# Interface chemistry of a nanobody against a DUF4174 protein

The target is a DUF4174 domain-containing protein from Cyanobacteriota.

Target sequence: MGMQSGTETKSSFHLDNYQWHYRALLIFSPTEQDSDFQEQIMLLRREQGGLQERELKLVYLFQDGESHADQTAISEPIAEQIRMQFAVEPDEFAVILVGKDGTQKHRYAKPISARELFGAVDAMAMRQYEMQHKR

Starting nanobody, numbered sequentially along the chain: QVQLQESGGGLVQAGGSLRLSCAASGTIGSNYLMGWYRQAPGKEREFVAAINYNGRADYADSVKGRFTISRDNAKNTVYLQMNSLKPEDTAVYYCAVWRVYSLPDNEADYWGQGTQVTVSS

Every structure and binding outcome described here is a computational prediction, not a measurement.

## CDR2 and the target helix

The first round pairs two replacements in the binder's CDR2, N54H and R56L. N54 only grazes target Q33, S35 and Q38, while R56 forms a salt bridge with target E39. In terms of predicted binding, the pair makes the binder superior to the starting design, and it becomes the current lead. H54 hydrogen-bonds to the Q33 backbone and rests against S35 and Q38, and L56 lies against target E39 and M42. The new hydrogen bond and the nonpolar contact with methionine may outweigh the lost salt bridge, though neither replacement can be credited alone.

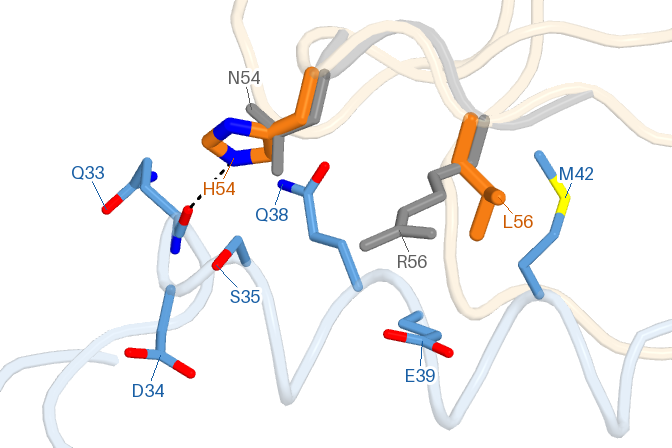
N54H and R56L near target Q33, S35, Q38, E39 and M42, with old side chains gray, new ones orange and target residues blue. In every panel, a dashed line is a polar contact in that particular model; the text goes by what most predictions agree on, which may be fewer bonds.

Round two combines D58Y in CDR2 with D105Q in CDR3. D58 touches target M42 and forms a salt bridge with target R46, whereas D105 has no steady partner. Carrying both replacements, the binder is predicted to be severely impaired relative to the current lead. The complex cannot be placed with confidence, so no contacts are available to apportion the loss.

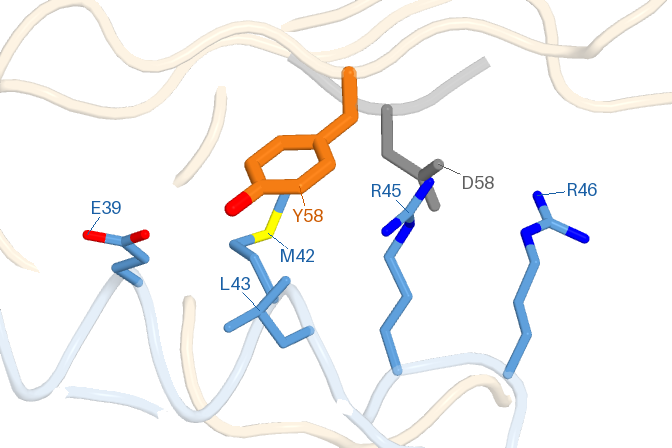
D58Y beside target M42, R45 and R46.

Round three makes D58Y alone, exchanging the partner of target R46 for a neutral aromatic ring. Computed affinity for the target worsens greatly. Y58 merely brushes target M42, the backbone of binder Y59 loses its hydrogen bond to R46, and binder H54 leaves target Q38. This replacement thus suffices for a large loss, probably because it both removes charge and adds bulk.

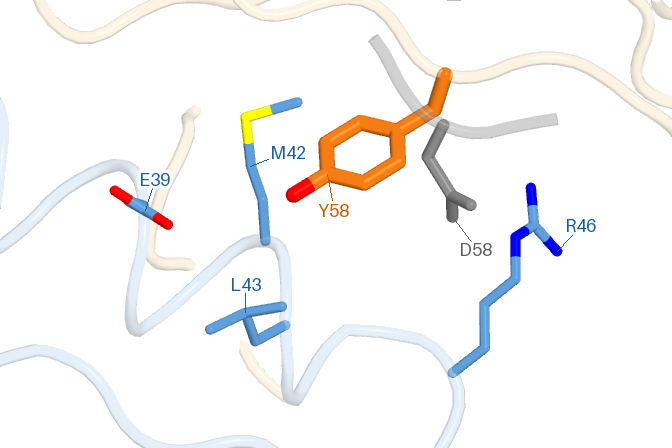
D58Y with target E39, M42, L43 and R46.

Round four introduces A50F in CDR2, where the alanine scarcely reaches target M42. Set against the current lead, the variant is modelled as a worse binder. F50 contacts target M42, R45 and R46, but binder Y59 loses its bond to R46 and binder Y101 parts from target Y60. The ring may act as a wedge, gaining local contact at the expense of the wider fit.

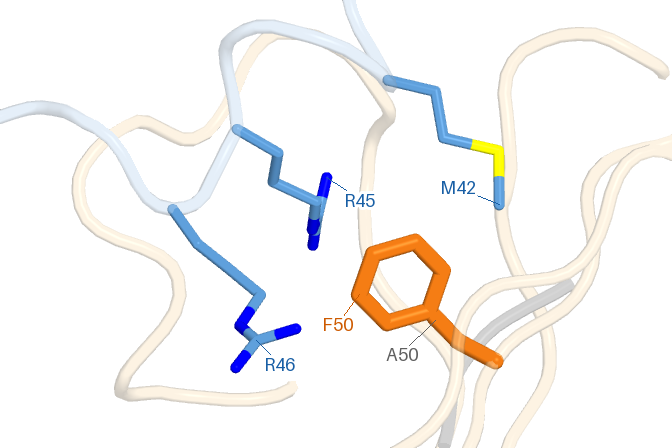
A50F facing target M42, R45 and R46.

Round five tests D58N, turning the carboxylate that meets target M42 and R46 into an amide. Put simply, the binder is expected to hold the target less tightly. N58 hydrogen-bonds to the M42 backbone, but the salt bridge is gone, as is the contact of binder H54 with target Q38. Because the two side chains are almost the same size, the lost charge is the likely cause.

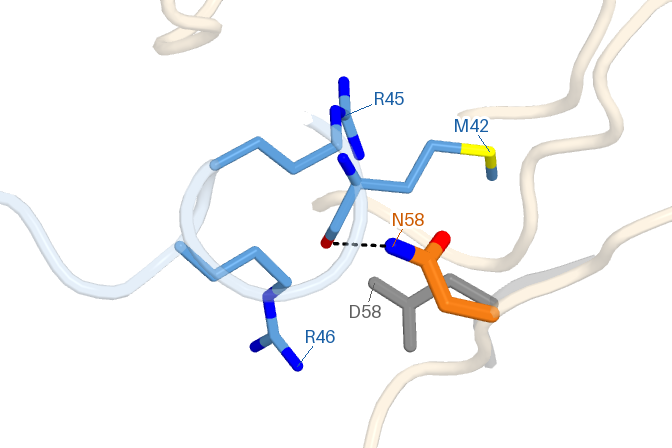
D58N alongside target M42, R45 and R46.

## The target loop around Q33 and the patch at L58

Round six joins N31Y in CDR1 to L103W in CDR3. N31 hydrogen-bonds to target E32, and L103 rests on target Q48. If both replacements are made, binding is predicted to be poorer. Y31 now lies against target Q33 and W103 reaches target L51 and L58, while binder Y101 loses target Y60. Either the missing hydrogen bond or crowding by tryptophan could be responsible.

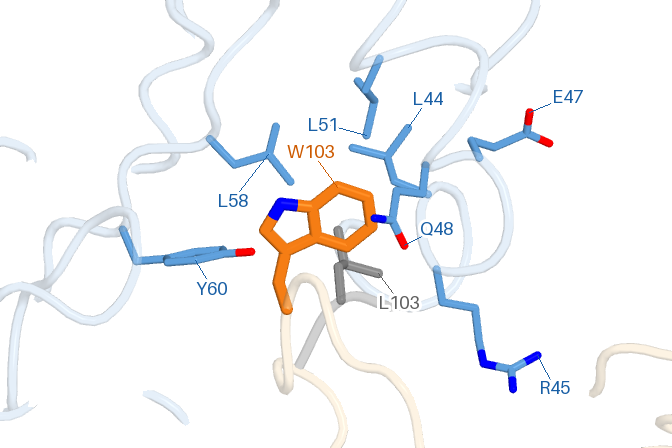
L103W among target L44, Q48, L51, L58 and Y60.

Round seven combines H54N with D58Y, both in CDR2. H54 bonds to the backbone of target Q33 and touches S35 and Q38, and D58 pairs with target R46. In modelled binding, the result is far inferior to the current lead. No reliable arrangement of the complex emerges. Since D58Y causes a large loss by itself, little can be inferred about H54N.

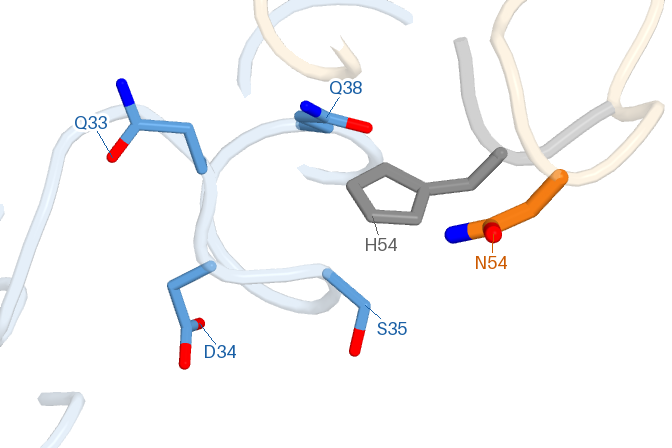
H54N near target Q33, D34, S35 and Q38.

Round eight alters CDR1 with S30Q and N31Y. S30 hydrogen-bonds through its backbone to target Q38, and N31 bonds to target E32. With this pair, the binder is predicted to be impaired, so the design from round one remains the current lead. Both new residues touch target Q33, and Y31 also touches E32, but the original hydrogen bonds disappear, along with one from binder Y101 to E32. Added bulk here seems a poor substitute for well-placed polar contacts.

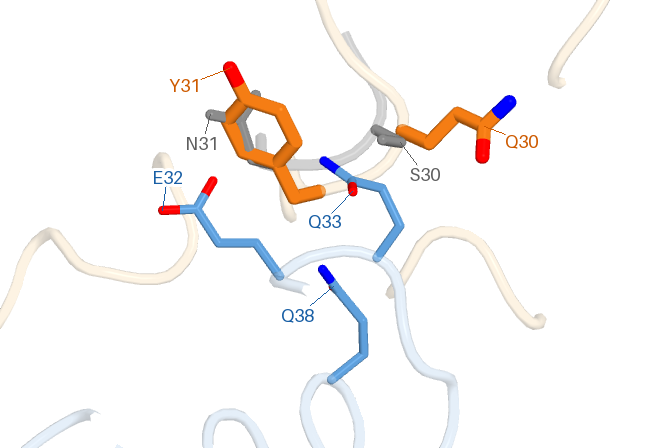
S30Q and N31Y with target E32, Q33 and Q38.

## CDR3 along the helix

Round nine makes P104Y in CDR3, where the proline only skims target Q48. Predicted affinity improves, and the replacement is carried forward. Y104 settles against Q48, and hydrogen bonds appear from binder N52 to target Q38 and from the backbone of binder Y101 to target Y60. Meanwhile, H54 loses Q38 and Y101 loses its bond to target E32. The gain may come from the broader ring surface or from freeing the loop of proline's constraint.

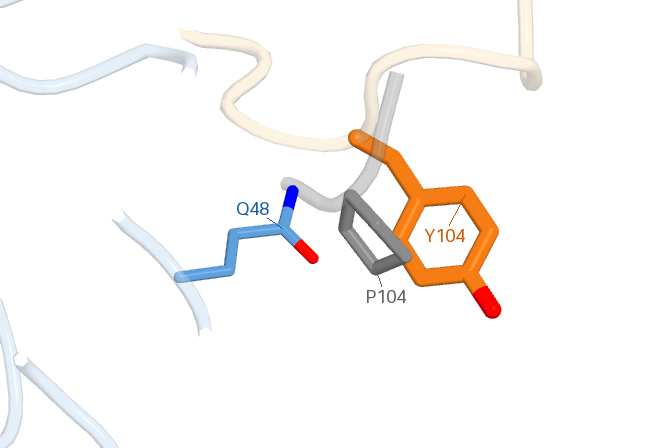
P104Y next to target Q48.

Round ten introduces A108I at a CDR3 position with no persistent target contact. Compared with the current lead, the variant is computed to bind better and takes its place. I108 itself barely reaches target R45. Binder framework residue Y37 gains a hydrogen bond to R45, while binder L33 loses R45 and L103 loses target Q48. The benefit is probably indirect, perhaps through the branched side chain supporting the loop.

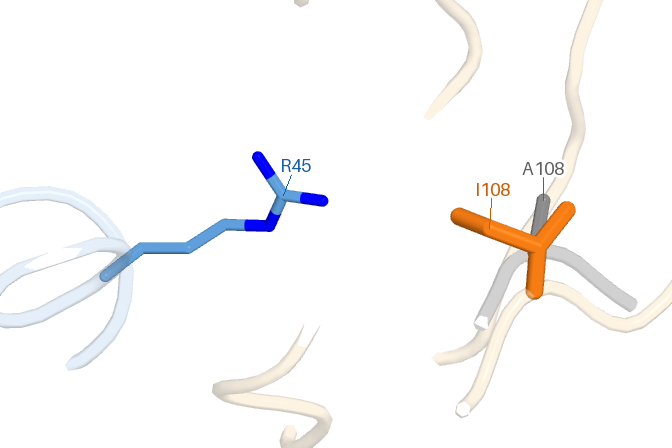
A108I and target R45.

Round eleven tests V100A in CDR3, where the valine lies against target E32 and Q38. In plain terms, the binder is expected to grip the target more tightly, and V100A joins the current lead. A100 retains only the Q38 contact. A smaller side chain may let the loop sit more comfortably, but the contacts alone do not explain the gain.

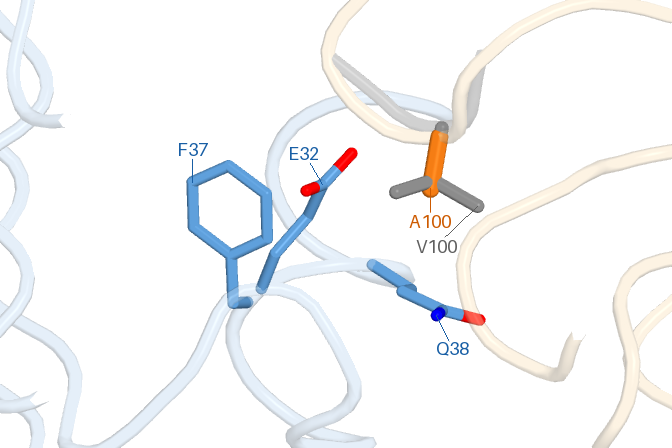
V100A beside target E32, F37 and Q38.

Round twelve pairs H54R in CDR2 with A100V in CDR3. H54 bonds to the backbone of target Q33 and touches S35, while A100 touches target Q38. If these replacements are made, modelled binding is poorer. R54 keeps the histidine's contacts, V100 regains target E32, and binder Y53 picks up Q38. Undoing the preceding gain could account for the decline, leaving the effect of arginine unresolved.

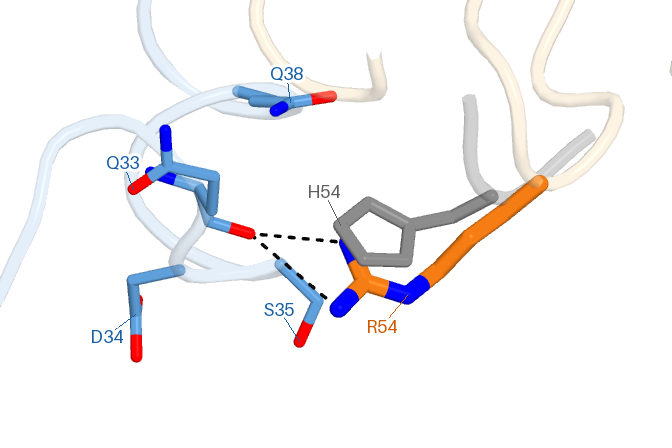
H54R with target Q33, D34, S35 and Q38.

Round thirteen changes CDR3 with L103P and D105A. In the current lead, L103 nestles against target L44, R45 and L58, and D105 now forms a salt bridge with R45. In terms of predicted binding, the pair leaves the binder markedly inferior. The nanobody shifts on the target, with P103 meeting target H68 and A105 finding no steady partner. Binder S30, Y37 and N52 lose their hydrogen bonds, although F47 and D58 gain target R45 and Y101 gains target F62. Lost hydrophobic contact, lost charge and a distorted loop are all plausible causes.

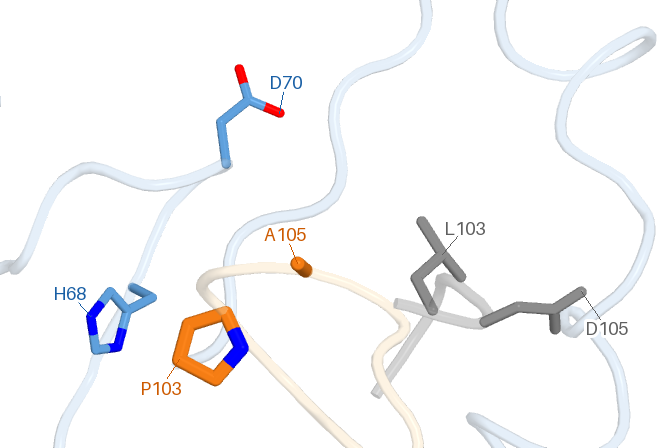
L103P and D105A near target H68 and D70, with the old binder laid onto the new pose.

## CDR2 at target R46 and Q33

Round fourteen makes D58E, lengthening the CDR2 side chain that pairs with target R46. Carrying this replacement, the binder is essentially unchanged in predicted binding, and the current lead keeps D58. E58 preserves the salt bridge. Taken with asparagine and tyrosine, this suggests that negative charge matters more here than exact length.

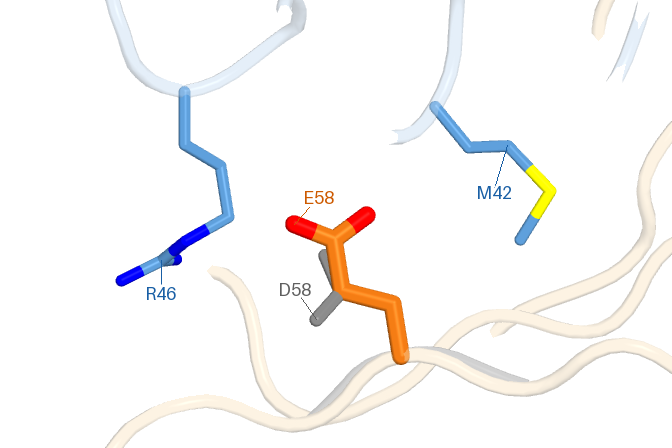
D58E facing target M42 and R46.

Round fifteen introduces H54L in CDR2, where histidine bonds to the backbone of target Q33 and rests on S35. Computed affinity falls sharply. L54 still touches S35, but its side chain cannot hydrogen-bond. Binder N31 also leaves Q33, and Y37 and N52 lose their hydrogen bonds, while F47 and D58 gain target R45. A hydrogen-bond donor at position 54 may therefore help align the wider interface.

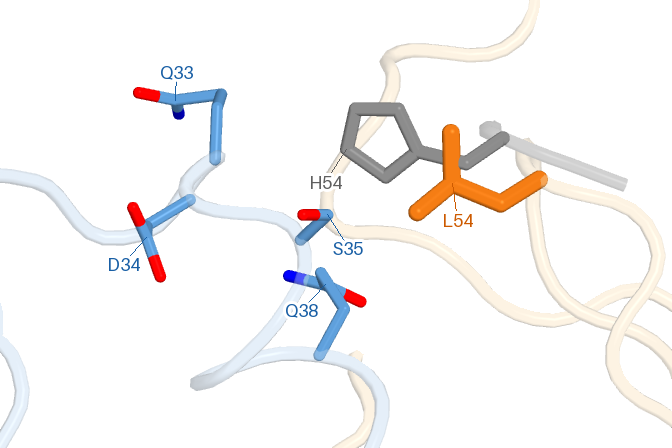
H54L alongside target Q33, D34, S35 and Q38.

## The interface as a whole

The best design is that of round eleven, carrying N54H, R56L, V100A, P104Y and A108I. It is predicted to bind far better than the starting nanobody, with a confidently modelled interface.

Final sequence: QVQLQESGGGLVQAGGSLRLSCAASGTIGSNYLMGWYRQAPGKEREFVAAINYHGLADYADSVKGRFTISRDNAKNTVYLQMNSLKPEDTAVYYCAVWRAYSLYDNEIDYWGQGTQVTVSS

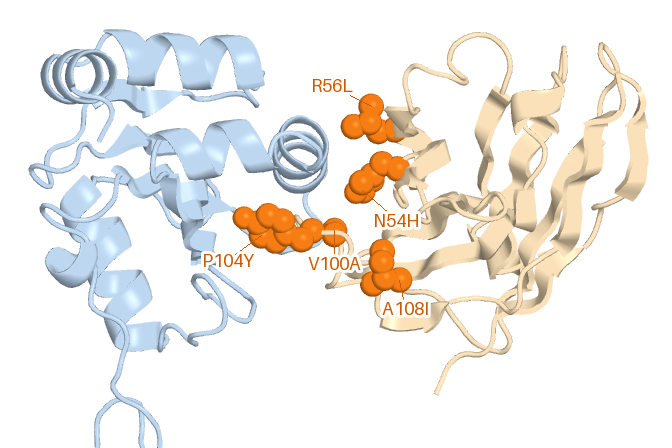
The final complex, with the target pale blue, the binder pale orange and side chains that differ from the start as orange spheres.

The predictions favor a binder that meets the target's charged residues with opposite charges. The clearest case is an acidic side chain, aspartate or glutamate, at binder position 58 opposite target R46. In the final model, binder D105 likewise pairs with target R45 and binder R99 with target E32, although neither is tested alone. Histidine suits position 54, where it can bond to the target backbone, and binder S30, Y37, N52 and Y59 supply further hydrogen bonds.

Around these polar contacts, the favored design places binder L56 against target M42, L103 against L44 and L58, Y101 against F37 and Y60, and Y104 against Q48. Alanine is preferred to valine at position 100, and isoleucine to alanine at 108. The predictions disfavor a neutral residue at 58, leucine at 54 and phenylalanine at 50. On the evidence of paired replacements only, they also argue against enlarging positions 30 and 31 and against tryptophan or proline at 103.